# Designing a minibinder against a YncE family protein

The target is a YncE family protein from a species of Nocardia, or possibly one domain of that protein.

Target sequence: MGSGSYAVDPVTKSVVGSIDSPVGGELLVVDPRTNTAFITSDSKIVVLDLAKGVYAGTIDLGHRGYWIAIDPAAGNVYVPASGTSGSAGLTVIDTATRTVKGVINIGDSAEGITADPLSHKVYVRPLASEIIVVEPCATMKCN

The site consists mainly of β-strands near the target's N-terminus and their adjoining loops. The binder is a 74-residue minibinder.

Starting design: DRFDSAVARFDGILYVPALSDDDDDDDDPDGWLVARYLDEDGNIVEVAEPARGRAALEELLSDIPGPILSLSLR

The two are predicted to dock like this:
């Protein structure tokens, strides 16, 4: 339809399919343990089942989100409030239940995020300050 | 590596979210869809298109003479 994601074969350099969803998206991460994609779209996360090639639902963030990171072994997707948002939260999504398990206050909206899957630390670039290091698995349950 | 968060790779396929007209808060594209490839001489070459819809994606892919090293959103 008009919204969704395109499947691209990087060898043939062609669009080989698509997955329709009620809204489009911007940035995404994949959980390779479950073959699930999580895509930011305004205040929602679009979930795709990549193995079946289908839309698998939506998660409400409670704030605008753009940047997204994943720590698959910890079972967490991280979505900070975007630069256009009035929120200062870092939303943590449980990959197994596909629900929000917590929000960490980072004091600002973010312009970037990276998760380190070995240390389970999360590095957030706020709008107006230096990089913040967050340790979600020190304060909330992780796998 | 913020570029990696724009594209998912699964089973040899890249998944690229459509940047649709539903993105009302951003009059410009959120960025550029950027591909890198290795040319015949071993140099890394970069090509970019505004990240908007299937047509921009297909135009970017048509400009690449060999397999893609990476595809990201800048």
């Amino acid at each position: 339809m008009g919204s969704g994601s395109y499947a691209v074969d990087p060898v043939t350099k062609s669009v080989v399919g698509s997955i329709d969803s009620p809204v489009g998206g911007e940035l995404l991460v994949v959980d390779p343990r479950t073959n699930t994609a999580f895509i930011t779209s305004d205040s929602k996360i679009v979930v795709l089942d990549l193995a079946k090639g289908v839309y698998a639902g939506t998660i409400d963030l409670g704030h605008r989100g753009y940047w997204i990171a994943i720590d698959p072994a910890a079972g967490n997707v991280y979505v900070p409030a975007s630069g256009t948002s009035g929120s200062a939260g870092l939303t943590v999504i449980d990959t197994a239940t596909r629900t929000v398990k917590g929000v960490i206050n980072i004091g600002d909206s973010a312009e970037g995020i990276t998760a380190d899957p070995l240390s389970h630390k999360v590095y957030v670039r706020p709008l107006a300050s230096e990089i913040i290091v967050v340790e979600p698995c020190a304060t909330m349950k992780c796998n | 590596d913020r570029f990696d968060s724009a594209v998912a790779r699964f089973d040899g396929i890249l998944y690229v979210p459509a940047l649709s007209d539903d993105d009302d808060d951003d009059d410009d594209p959120d960025g550029w869809l950027v591909a890198r490839y290795l040319d015949e001489d071993g140099n890394i070459v970069e090509v970019a298109e505004p990240a908007r819809g299937r047509a921009a994606l297909e135009e970017l892919l048509s400009d690449i003479p060999g397999p893609i090293l990476s595809l990201s959103l800048r």

At the outset, binder Leu14 and Val16 form backbone hydrogen bonds with target Val8 and Tyr6, pairing strand with strand, while a binder helix covers target Tyr6, Val8 and Val15.

All structures and binding outcomes here are computed, not measured. Each round mutates the incumbent, the best binder so far, and is compared with it.

## Round 1: Ile13 to Ala

Is Ile13 to Ala predicted to improve binding?

Result: No, it is a regression. Ile13, in the binder's pairing strand, rests against target Ala7, Val8 and Asp9. With alanine, the binder cannot be placed reliably, perhaps because a methyl group covers too little surface.

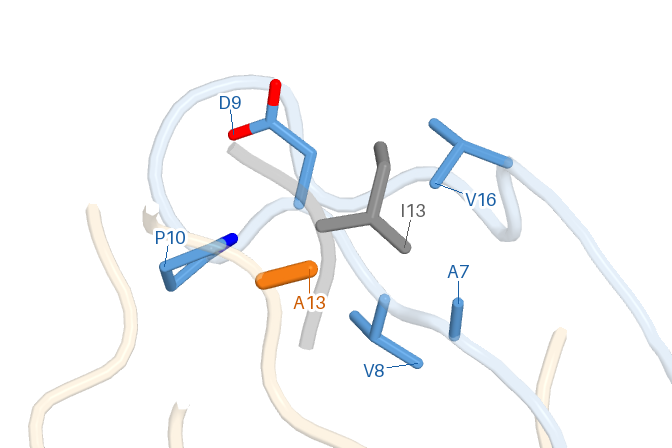
Ile13 to Ala near target Ala7, Val8 and Asp9, with the old side chain gray, the new one orange and target residues blue. In every panel, a dashed line is a polar contact in that particular model; the text goes by what most predictions agree on, which may be fewer bonds.

## Round 2: Ile13 to Val

Would Ile13 to Val make a stronger or weaker predicted binder?

Result: Neither; it seems equivalent. Valine retains only the contact with target Ala7, so the other two appear dispensable. Its branched, strand-favoring shape may supply what alanine lacks. The starting design remains the incumbent.

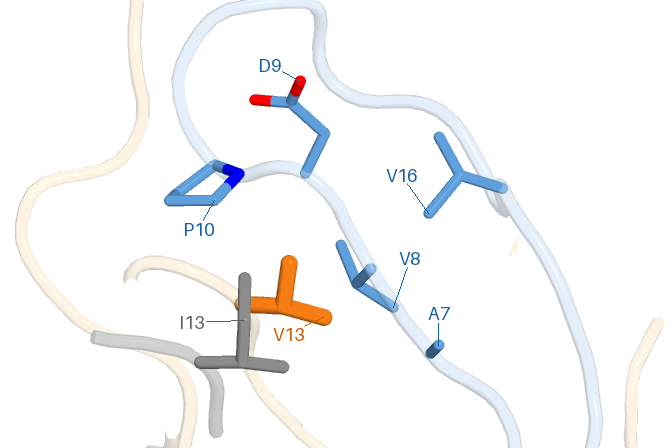
Ile13 to Val near target Ala7, Val8 and Asp9.

## Round 3: Tyr15 to Val and Ala18 to Val

Do Tyr15 to Val and Ala18 to Val together gain or lose predicted affinity?

Result: They lose affinity, and no dependable complex emerges. The incumbent's Tyr15 reaches from the pairing strand to target Ala7, Ile19 and Leu50, while loop residue Ala18 makes backbone hydrogen bonds with target Gly4 and Gly25. Lost reach or a crowded loop could be responsible.

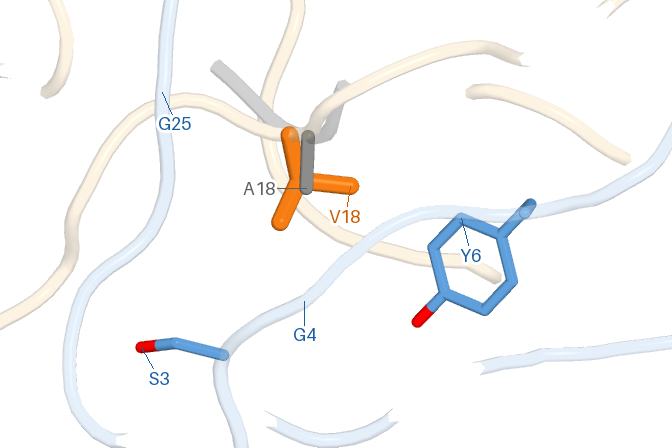
Ala18 to Val near target Gly4, Tyr6 and Gly25.

## Round 4: Phe10 to Glu and Pro17 to Lys

Would Phe10 to Glu with Pro17 to Lys be worth keeping?

Result: No, predicted binding declines, and the binder's placement becomes uncertain. Before mutation, Phe10 in the first strand meets target Asn35, Leu50 and Ala51, and loop residue Pro17 meets target Gly25, Glu26, Leu28 and Ile39. Charges may suit these partly hydrophobic patches poorly, though neither mutation is isolated.

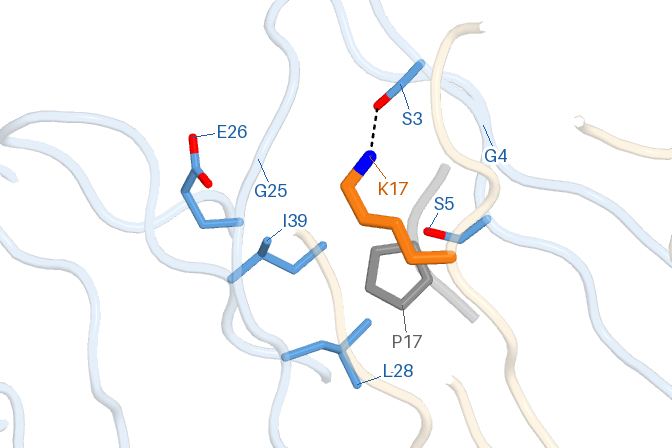
Pro17 to Lys near target Gly25, Glu26, Leu28 and Ile39.

## Round 5: Val7 to Asp and Ser20 to Glu

Predicted gain, loss or no change from Val7 to Asp with Ser20 to Glu?

Result: Gain, and both enter the incumbent. These loop positions are peripheral: Asp7 gives up valine's faint contact with target Leu28, and Glu20 only grazes target Gly2. Elsewhere, binder Tyr15 reaches target Leu28, while binder Ser5 loses its backbone bond to it. The contacts offer no clear explanation.

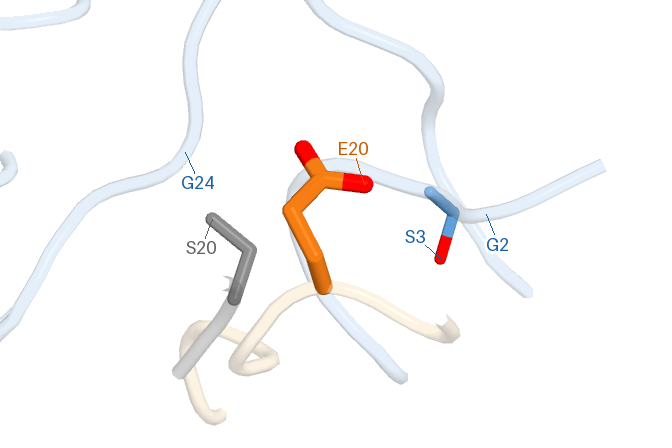
Ser20 to Glu near target Gly2, Ser3 and Gly24.

## Round 6: Val16 to Lys and Arg54 to Val

Is Val16 to Lys with Arg54 to Val a predicted improvement?

Result: No, it is a large regression, leaving no credible bound arrangement. In the incumbent, strand residue Val16 and helix residue Arg54 both hydrogen-bond with target Tyr6, and Arg54 also lies against target Val15. Disturbing Tyr6's surroundings from two sides may be the cause.

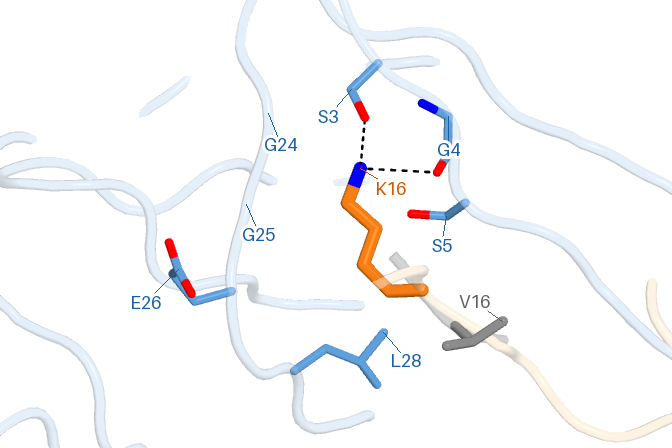
Val16 to Lys near target Gly4, Ser5 and Gly25.

## Round 7: Ile13 to His

Would Ile13 to His make a stronger or weaker predicted binder?

Result: Stronger, it seems, and His13 joins the incumbent. Histidine leaves target Ala7 and Val8, keeps Asp9 and reaches the target's Val16. Its polar ring plausibly suits a spot between an acidic and a hydrophobic side chain, although no hydrogen bond from it appears.

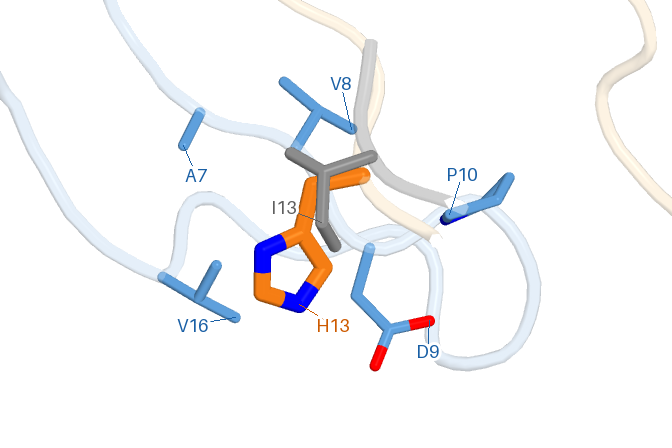
Ile13 to His near target Asp9 and Val16.

## Round 8: Leu71 to Phe

Does Leu71 to Phe gain or lose predicted affinity?

Result: Neither; affinity is conserved. Both hydrophobic side chains touch target Val8 from the binder's last strand. New contacts from binder Arg2 and Phe3 bring no net benefit, and Leu71 stays.

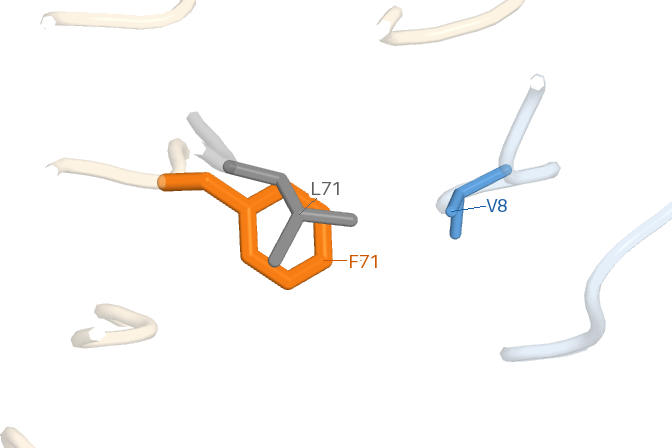
Leu71 to Phe near target Val8.

## Round 9: Arg9 to Trp and His13 to Trp

Would Arg9 to Trp with His13 to Trp be worth adopting?

Result: No, predicted binding declines. Trp9 leans on target Pro10, which arginine only brushes, and Trp13 adds target Ala7 and Val8 to histidine's contacts. However, binder Leu14 loses its contact with Pro10, and binder Ile68 its backbone bond there. The bulky rings may displace useful neighbors.

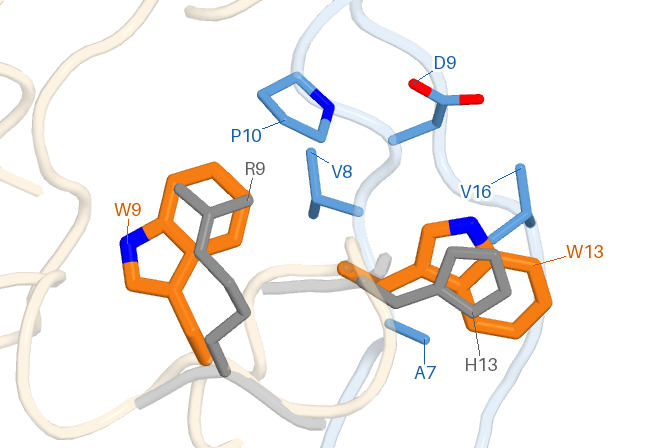
Arg9 to Trp and His13 to Trp near target Asp9, Pro10 and Val16.

## Round 10: Leu19 to Ile

Predicted gain, loss or no change from Leu19 to Ile?

Result: No change. This loop position skims target Tyr6 and Gly25 before, and Tyr6 and Gly2 after. Such marginal contact probably cannot distinguish the isomers, and Leu19 stays.

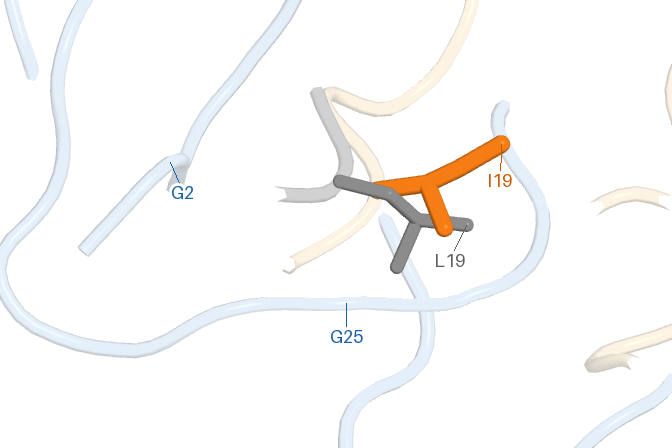
Leu19 to Ile near target Gly2 and Gly25.

## Round 11: Glu58 to Lys

Is Glu58 to Lys predicted to improve binding?

Result: No; binding is neither better nor worse. Helix residue Glu58 only brushes target Val15, and lysine finds no lasting partner, so charge seems unimportant here. Binder Arg54 also loses its packing against target Tyr6 and Val15 without evident cost. Glu58 stays.

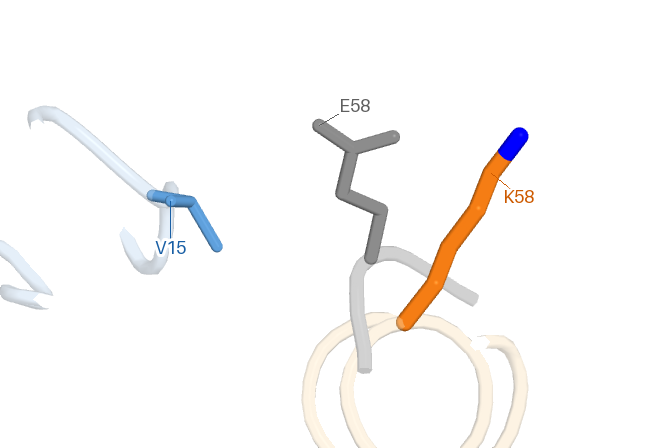
Glu58 to Lys near target Val15.

## Round 12: Pro17 to Thr

Would Pro17 to Thr make a stronger or weaker predicted binder?

Result: Much stronger, it seems, and Thr17 enters the incumbent. Proline rests against target Glu26, Leu27, Leu28 and Ile39 but cannot donate a hydrogen bond. Threonine bonds to the backbone of target Gly25 and Glu26 while still touching Ile39. Satisfying those backbone groups with a compact residue likely outweighs the nearby backbone bonds lost by binder Val16 and Ala18.

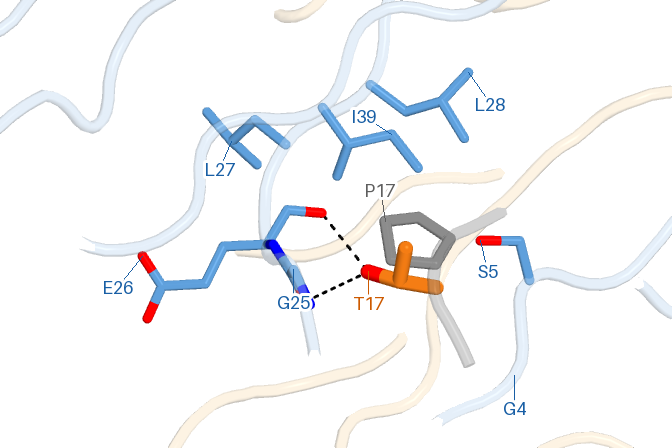
Pro17 to Thr near target Gly25, Glu26 and Ile39.

## Round 13: Tyr15 to Ile and Glu20 to Tyr

Do Tyr15 to Ile and Glu20 to Tyr together gain or lose predicted affinity?

Result: They lose affinity. Ile15 trades target Leu50 for Val30. Tyr20 keeps glutamate's contact with target Ser3, adds Gly2 and hydrogen-bonds to target Asp20. Meanwhile, binder Phe10 and Leu61 lose touch with target Ala51 and Ser14, respectively, perhaps reflecting a shifted fit.

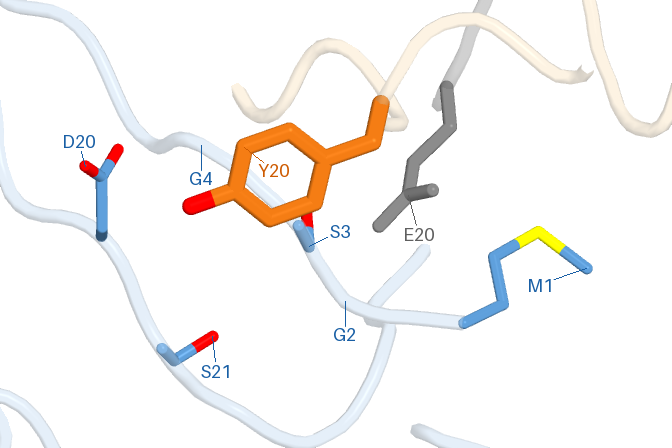
Glu20 to Tyr near target Gly2, Ser3 and Asp20.

## Round 14: Tyr15 to Ile

Would Tyr15 to Ile alone be worth keeping?

Result: Not especially; predicted binding barely changes, so Tyr15 stays. Isoleucine again holds target Ala7 and Leu28 and swaps Leu50 for Val30, suggesting that this hydrophobic patch needs no ring. The previous loss therefore points to Tyr20, alone or in combination.

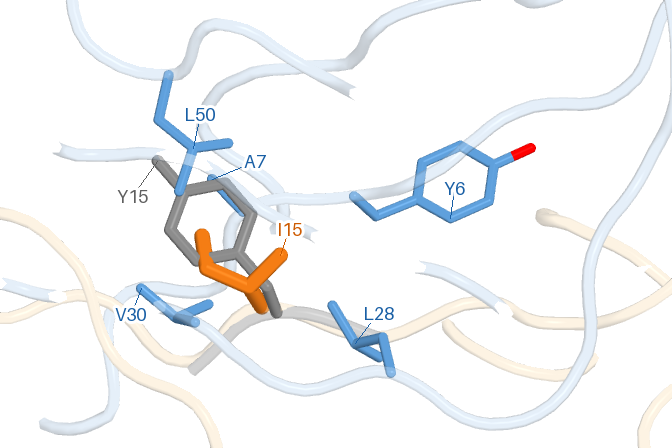
Tyr15 to Ile near target Ala7, Leu28, Val30 and Leu50.

## Round 15: Phe10 to Ile

Predicted gain, loss or no change from Phe10 to Ile?

Result: No change. The side chain moves from target Asn35, Leu50 and Ala51 to Val30 and Pro32. One hydrophobic resting place apparently substitutes for another, and Phe10 stays.

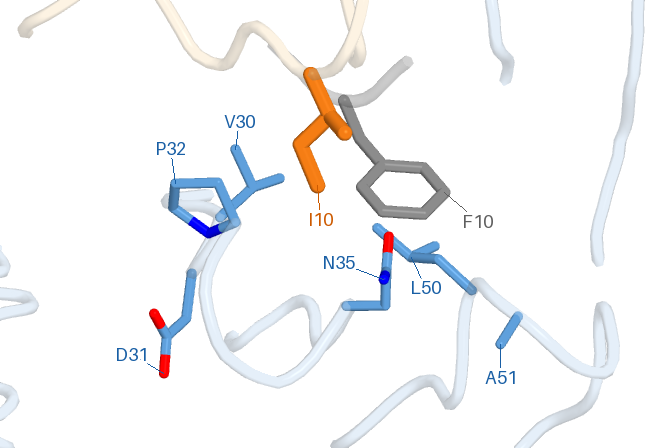
Phe10 to Ile near target Val30, Pro32, Leu50 and Ala51.

## Round 16: Leu73 to Val

Is Leu73 to Val predicted to improve binding?

Result: No, it is a regression. From the binder's last strand, leucine spans target Glu26 and Leu27, whereas valine reaches only Leu27. Binder Thr17 picks up contact with Glu26, but leucine's extra length still seems to matter.

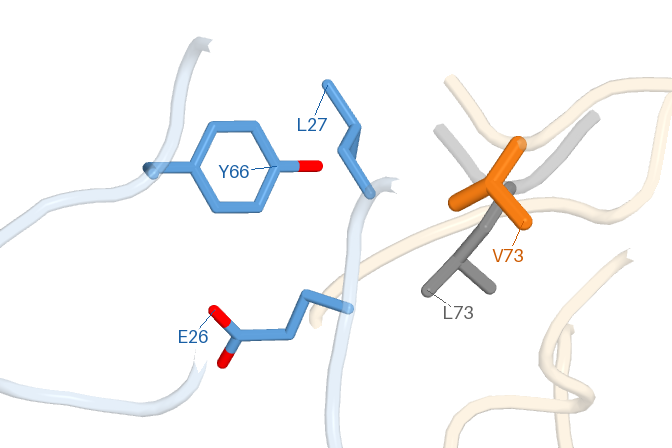
Leu73 to Val near target Glu26 and Leu27.

## The final design

The best design is the incumbent from round 12, carrying Val7 to Asp, Ile13 to His, Pro17 to Thr and Ser20 to Glu. Its interface is confidently modelled, and its predicted binding is far better than the starting design's.

Final sequence: DRFDSADARFDGHLYVTALEDDDDDDDDPDGWLVARYLDEDGNIVEVAEPARGRAALEELLSDIPGPILSLSLR

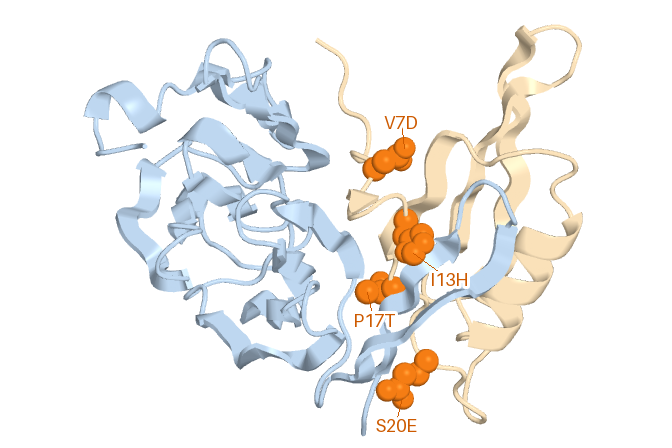
The final complex, with the target pale blue, the binder pale orange and side chains that differ from the start as orange spheres.

## What this target wants

The predictions favor a binder that pairs Leu14 and Val16 with the backbone of target Val8 and Tyr6. Binder Leu57, Leu61 and Ile68 add hydrophobic cover nearby, and Phe3 contacts a patch around target Ile113 and Tyr123, though none of these four is varied.

The clearest preference is threonine at binder position 17, hydrogen-bonding to the backbone of target Gly25 and Glu26. Histidine is favored at 13, beside target Asp9 and Val16, and leucine over valine at 73. Positions 10, 15 and 71 accept either of the aromatic and aliphatic side chains tried singly. Asp7 and Glu20 are favored as a pair.

The predictions argue against alanine at 13, valine at 73 and probably tyrosine at 20. Other combinations to avoid in the binder, with individual blame unresolved, are Lys16 with Val54, Glu10 with Lys17, Val15 with Val18, and Trp9 with Trp13. Added contacts alone do not ensure better predicted binding.